Designing a nanobody against a NusB/RsmB/TIM44 domain-containing protein

The target was a NusB/RsmB/TIM44 domain-containing protein from Erysipelotrichia.

Target sequence: MSTNNTRNQNQILAMSCIYDYLTRVEMGEDIDVKALLERVCDAPFADIDTFVSEVFIKVVRNHEEIVAMLQANMNKWKFSRLNRIAQSILLLSVAHYRYVGEVDRSAVIDIAVRMAKRYLDNADYKFINAVLDNTL

Starting nanobody, numbered sequentially along the chain: QVQLQESGGGLVQAGGSLRLSCAGSGRIRSINIIAWFRQAPGKEREFVSSILWLAGTKVYRDSVKGRFTIARDNAANAVYLQMNSLKPEDTAVYYCAAEFGISPEYYWGQGTQVTVSS

Folding the sequences together gives this model.
Amino acid sequence: MSTNNTRNQNQILAMSCIYDYLTRVEMGEDIDVKALLERVCDAPFADIDTFVSEVFIKVVRNHEEIVAMLQANMNKWKFSRLNRIAQSILLLSVAHYRYVGEVDRSAVIDIAVRMAKRYLDNADYKFINAVLDNTL
Amino acid sequence: QVQLQESGGGLVQAGGSLRLSCAGSGRIRSINIIAWFRQAPGKEREFVSSILWLAGTKVYRDSVKGRFTIARDNAANAVYLQMNSLKPEDTAVYYCAAEFGISPEYYWGQGTQVTVSS
């Protein structure tokens, strides 16, 4: 089945894949990247938008490095103590800008802030913005 | 404030089914994650399943995958956990939990007992 997702829908799918991944990491369960992508996107791997699969794979492969980058730019907060949606937005943003590329810094930060406003408390977007402004 | 109320627990024979409900009141629109946890006597509370409220993404612990189904009902402001093919090791107090904002802290319901007899 071919998916005809908007750019916004693909950002949500990528965030959701990262959320599923982080939940499984915390449970100590094995990660099957292809199966995870197919489950979250509800589509065969060949039909999944390449942005979603590429950015998710970059998060998985570079997880510790990305957390280290983010942690270096967080005063008073530990990345591990953020809620999982906030963790997912931050990992997505760094992977998108630094590992996938071909996107403006301001565009990545704008996308992350819009997601934070929608999926976190309205005041929490300021935290996301500040961390990414320092990290990217 | 968010208040959560579980229901639907009870005693069931192995192989049977139960449907748990988690109904929320208060600042429901601020909730980003609804999760089910369970705690058996003498064990730590463990994750069972979660749903991202707006995106609809569902996660299951491997031991319940294929047997349990989480679903939301936006009209009722509720999340359900359909539990099929129940086993004695599923016996536990089941808690629903909601998370919102930047903090990793969950808001917990009071729990509902599920007992699966052999």

All structures and binding effects described here were predicted by computation, and none was measured in a laboratory.

The first variant was V59Y. In the starting design, which served as the initial baseline, Val59 of the binder's CDR2 rested against the target's Tyr19, Asp20 and Thr23. The modelled interaction got weaker, and no reliable binding pose emerged. Valine is compact, and a tyrosine ring may have been too large to fit against this stretch of helix.

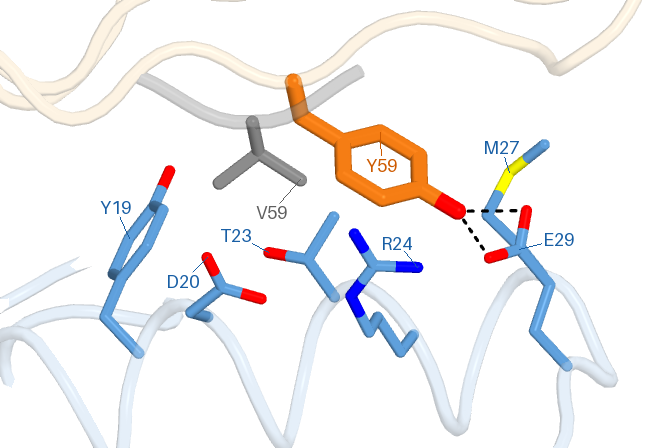
V59Y beside target Tyr19, Asp20 and Thr23, with the old side chain gray, the new one orange and the target's residues blue. Here and below, any dashes link polar atoms that lie close in one sampled model; a bond that most other predictions lack is treated as absent in the text.

R27N/L54W/V59N/S103T touched all three binding loops. The binder's Arg27 had formed a salt bridge with target Asp121, Leu54 had leaned on Tyr119, Val59 had met the helix around Tyr19, and Ser103 had only grazed Asn83. This combination was predicted to bind worse, and its position on the target was uncertain. Losing a charge pair and making a packing residue polar were both plausible costs, but the four changes could not be separated.

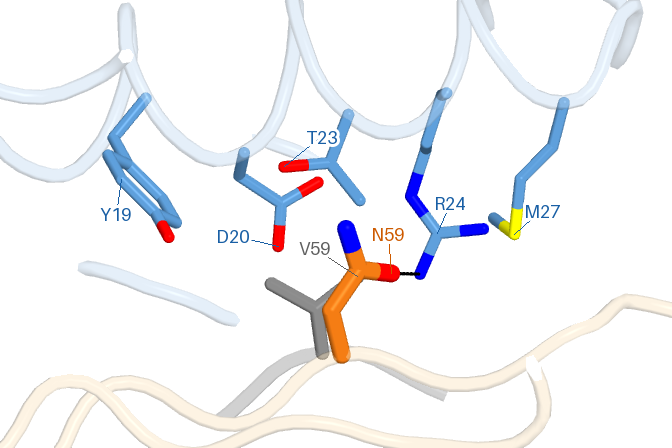
The V59N change near target Tyr19, Asp20 and Thr23.

S50G removed a CDR2 side chain that had hydrogen-bonded to the target's Tyr19. The change was predicted to weaken binding and left no dependable pose. Glycine has no hydroxyl to make that bond and also loosens the backbone, so this small serine had probably helped hold the binder against the tyrosine.

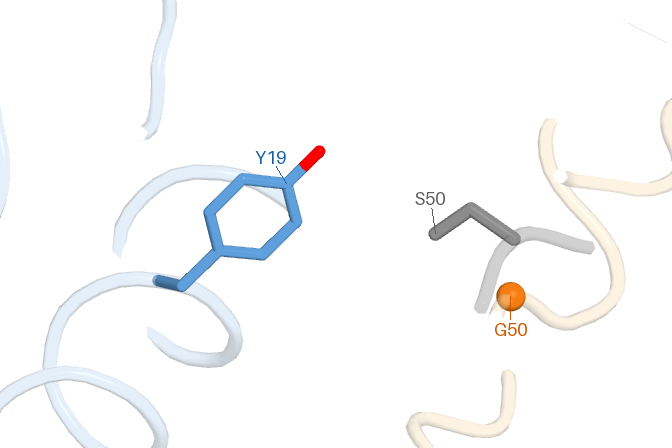
S50G next to target Tyr19.

N32I placed a hydrophobic residue in CDR1, where the binder's Asn32 had touched target Ile85. By the score it was about level with the baseline, and it was not kept. The pose was uncertain, so new contacts could not be assigned. Offering Ile85 a greasier neighbor brought no evident benefit.

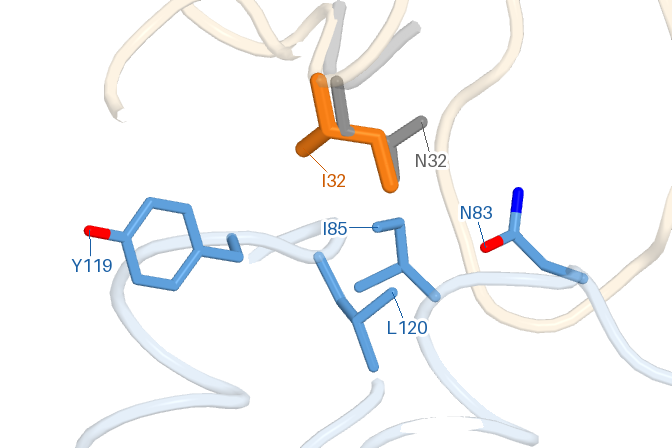
N32I among target Asn83, Ile85, Tyr119 and Leu120.

N32H replaced the same asparagine, which lay against Ile85, with an aromatic ring. Predicted binding was essentially unchanged, and the baseline stood. The histidine reached the target's Ile85, Tyr119, Leu120 and Asp121 and hydrogen-bonded to the backbone of Tyr119. These contacts did not explain the flat result, a reminder that touching more of a target need not improve a design.

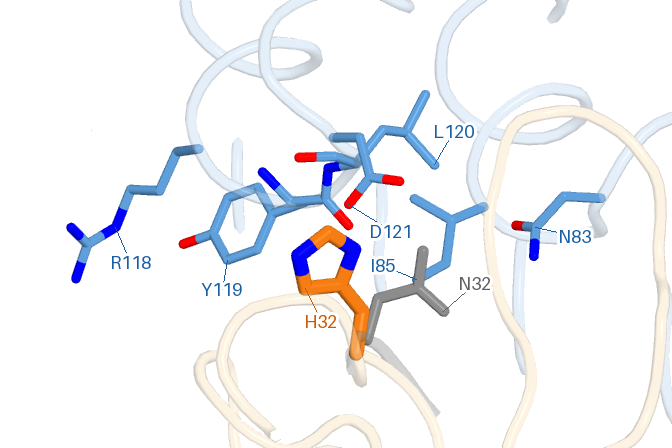
N32H with target Ile85, Tyr119, Leu120 and Asp121.

I33E/L52T altered two binder residues that shared a hydrophobic patch. Ile33 in CDR1 and Leu52 in CDR2 had both pressed against the target's Tyr19 and Ile85, and Leu52 had also reached Met15. The pair was inferior by the score and gave no trustworthy pose. Burying a carboxylate on a nonpolar surface is costly, and threonine covers less of it than leucine, so either change could have been responsible.

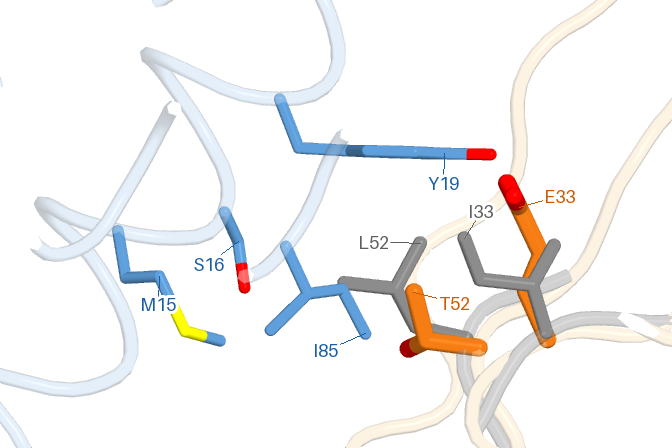
I33E/L52T laid onto the earlier design's pose, near target Met15, Tyr19 and Ile85.

L54K introduced a positive charge in CDR2, where the binder's Leu54 had rested on target Tyr119. The modelled interaction became weaker, with no settled pose. In this baseline, the leucine's contact with the ring may have been support that the loop could not spare.

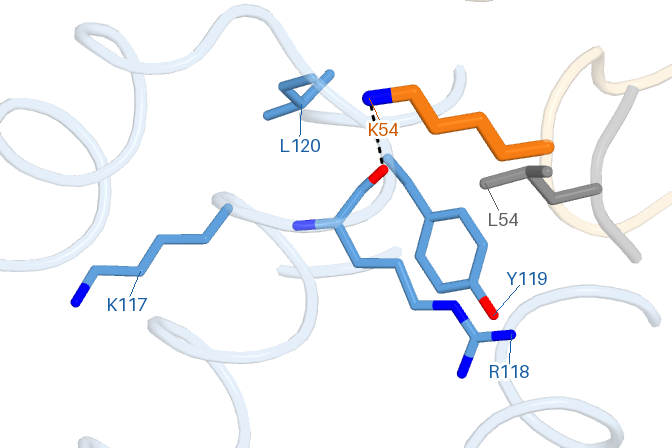
L54K near target Lys117, Arg118, Tyr119 and Leu120.

I33W enlarged the CDR1 residue that had sat against the target's Tyr19 and Ile85. This variant was predicted to bind worse and could not be placed reliably. Tryptophan kept the position largely hydrophobic, so size or shape was the likelier problem. Together with the glutamate tried earlier, it suggested a site suited to a modest aliphatic side chain.

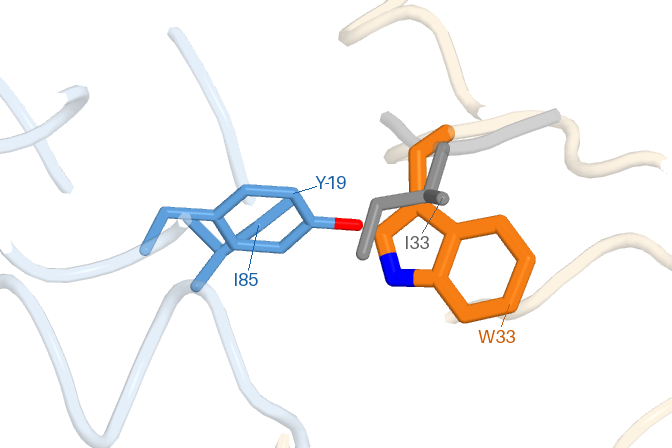
I33W beside target Tyr19 and Ile85.

L54F/G101I added bulk in two loops. The binder's Leu54 had contacted target Tyr119, while Gly101 in CDR3 had made a backbone hydrogen bond to Asn83. The changes were predicted to weaken binding, and no convincing pose was found. Glycine lets a backbone approach closely and adopt angles that isoleucine resists, which may have mattered here, though the phenylalanine could also have contributed.

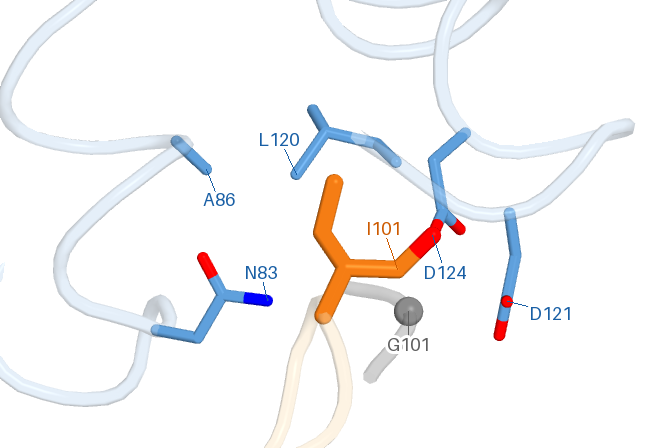
The G101I change near target Asn83, Ala86 and Asp124.

N32S/L52I made two conservative changes. The binder's Asn32 had touched target Ile85, and Leu52 had lain against Met15, Tyr19 and Ile85. The modelled interaction got stronger, and this variant became the baseline. Ser32 now hydrogen-bonded to the target's Asn83, while Ile52 kept Tyr19 and Ile85 but no longer reached Met15. The new bond or a better fit of the branched isoleucine might have explained the gain, but neither change was tested alone.

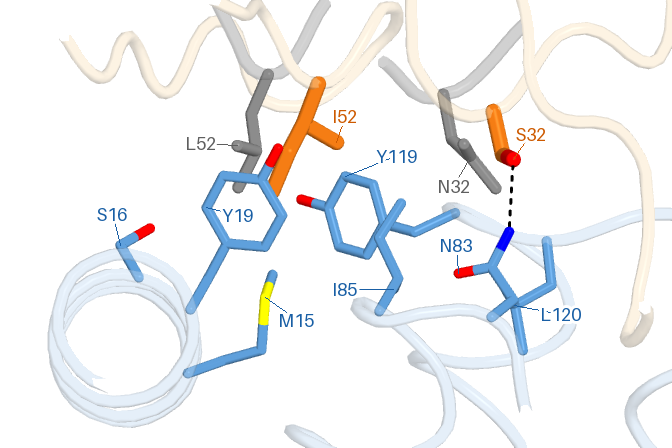
N32S/L52I with target Met15, Tyr19, Asn83 and Ile85.

A55L/E99N/I102M/E105D combined one change in CDR2 with three in CDR3. The binder's Ala55 had touched target Tyr119, Glu99 had hydrogen-bonded to Asn83, and Glu105 had lacked a lasting partner. Ile102 had nestled against Trp77, Asp124 and Phe127, with its backbone bonded to Asn83 and Asp124. The variant was superior by the score, and all four changes were carried forward.

Leu55 reached the target's Ile12 as well as Tyr119, and Asp105 formed a salt bridge with Arg81. Asn99 preserved the bond to Asn83, while Met102 retained the isoleucine's contacts and added Ala86. Wider hydrophobic coverage and a new charge pair, with the existing hydrogen bonds intact, offered a reasonable explanation for the group as a whole.

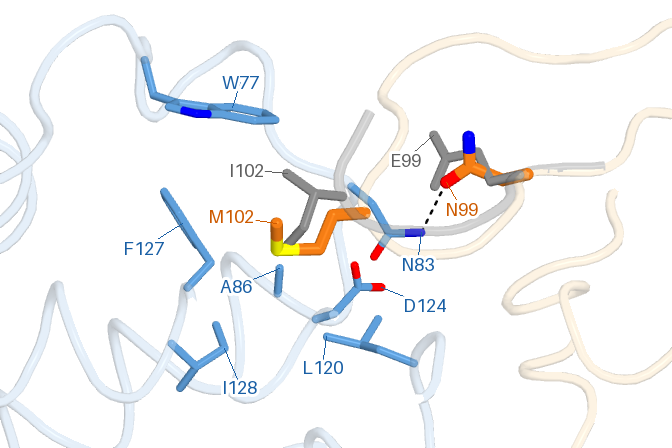
The E99N and I102M changes near target Trp77, Asn83, Ala86, Asp124 and Phe127.

F100L altered a CDR3 residue that had made no persistent contact with the target. It was predicted to bind far better and became the new baseline. Leu100 had no steady target partner either, but nearby Met102 gained a contact with the target's Leu120, and Asn99 lost its bond to Asn83. Those shifts hardly accounted for so large a gain. The effect was probably indirect, with the smaller side chain letting the loop settle differently.

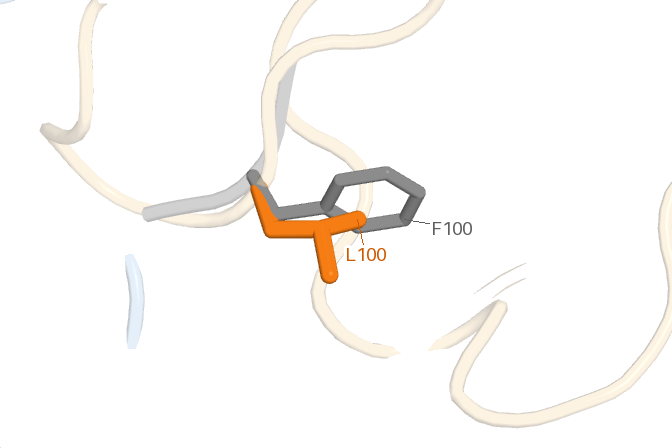
F100L, with no target residue close enough to be drawn.

L54K was then applied to this baseline, in which the binder's Leu54 still rested on target Tyr119. This time it was predicted to strengthen binding, and it was kept. Lys54 only brushed the target's Arg118, Tyr119 and Leu120. Farther away, the binder's Asn99 regained its bond to Asn83, Met102 picked up Leu82, and Pro104 picked up Asn83.

The same change had been unfavorable in the starting design, so its effect depended on the rest of the binder. One possibility was that Leu55 now covered Tyr119, freeing position 54 to face the solvent and allowing a small adjustment of the pose. Several other residues had changed in between, however, so this remained an inference.

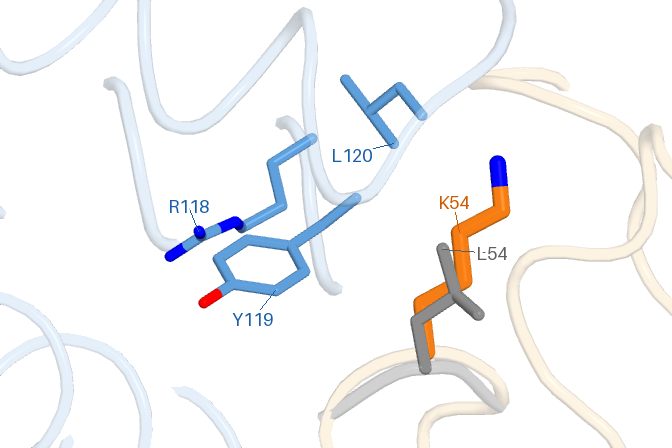
L54K alongside target Arg118, Tyr119 and Leu120.

L55P/P104R put a proline into CDR2 and took one out of CDR3. The binder's Leu55 had spanned target Ile12 and Tyr119, and Pro104 had lain along Arg81, Leu82 and Asn83. The modelled interaction got much weaker, and the baseline was retained. Pro55 held on to Tyr119 but lost Ile12, and Asn99 again lost its bond to Asn83. Arg104 kept the proline's neighbors and gained a salt bridge with the target's Glu26 and a backbone hydrogen bond with Arg81, but it also came close to the like-charged Arg84. Repulsion, lost packing or altered loop shapes may have outweighed the new bonds.

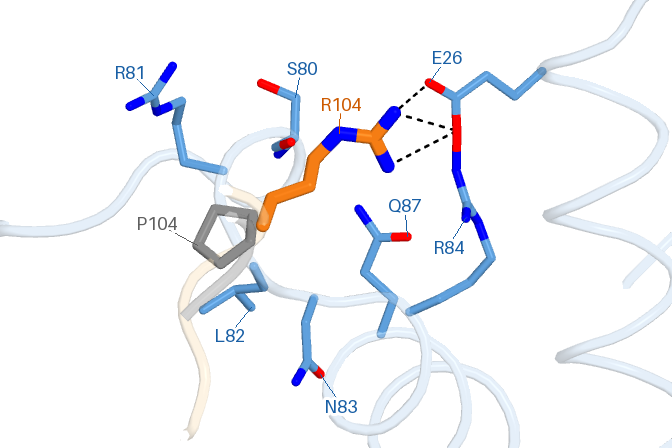
The P104R change among target Glu26, Arg81, Leu82, Asn83 and Arg84.

S32D/I52M/K54Y/L55M altered CDR1 and CDR2 together. The binder's Ser32 had hydrogen-bonded to target Asn83, Ile52 had contacted Tyr19 and Ile85, Lys54 had skimmed the surface around Tyr119, and Leu55 had touched Ile12 and Tyr119. The variant was far inferior by the score and had no reliable pose. A charge near Ile85 or reshaped packing in CDR2 could have disturbed the fit, but no single change could be blamed.

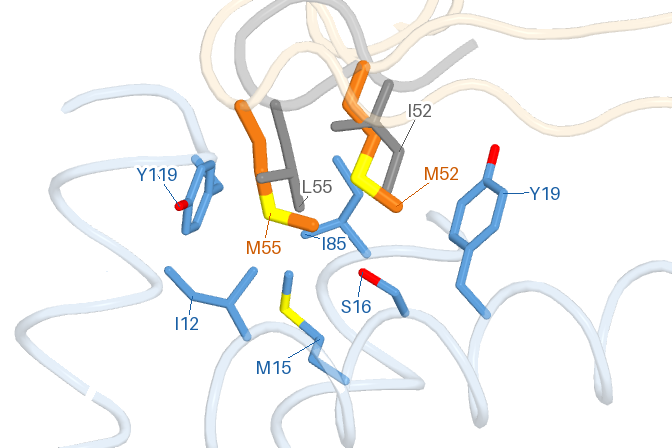
The I52M and L55M changes near target Ile12, Tyr19, Ile85 and Tyr119.

The best design overall was therefore the baseline carrying N32S/L52I/L54K/A55L/E99N/F100L/I102M/E105D. It was predicted to bind far better than the starting nanobody, and its interface was modelled with confidence.

Final sequence: QVQLQESGGGLVQAGGSLRLSCAGSGRIRSISIIAWFRQAPGKEREFVSSIIWKLGTKVYRDSVKGRFTIARDNAANAVYLQMNSLKPEDTAVYYCAANLGMSPDYYWGQGTQVTVSS

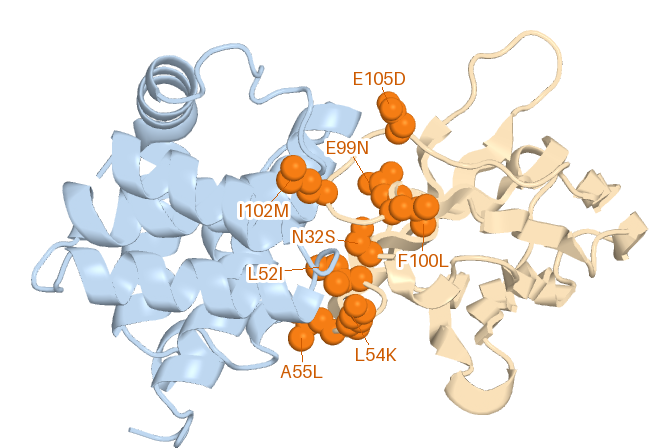
The whole final complex, with the target pale blue, the binder pale orange and the side chains that differ from the start shown as orange spheres.

Taken together, the predictions favored compact side chains against the target's Tyr19 and its neighbors. The binder's Ile33 and Ile52 covered Tyr19 and Ile85, Ser50 supplied a hydrogen bond to Tyr19, and Val59 fitted against Tyr19, Asp20 and Thr23. Leu55 extended this nonpolar surface to Ile12 and Tyr119. Around the target's Asn83, the favored design offered small polar groups at positions 32 and 99 and backbone bonds from Gly101 and Met102. The methionine side chain lay against Leu82, Leu120, Asp124 and Phe127, and Pro104 followed the loop from Arg81 to Asn83. Salt bridges joined the binder's Arg27, Asp62 and Asp105 to the target's Asp121, Arg24 and Arg81, respectively.

The predictions also favored leucine over phenylalanine at position 100, despite its lack of steady target contact, and lysine at 54 only in the later baseline. They argued against large aromatic residues at 33 or 59 and against removing the side chain of Ser50. More tentatively, because the changes came in groups, they disfavored charged or polar residues on the Tyr19 and Ile85 patch, bulk at 101, proline at 55 and a positive charge at 104 beside the target's Arg84.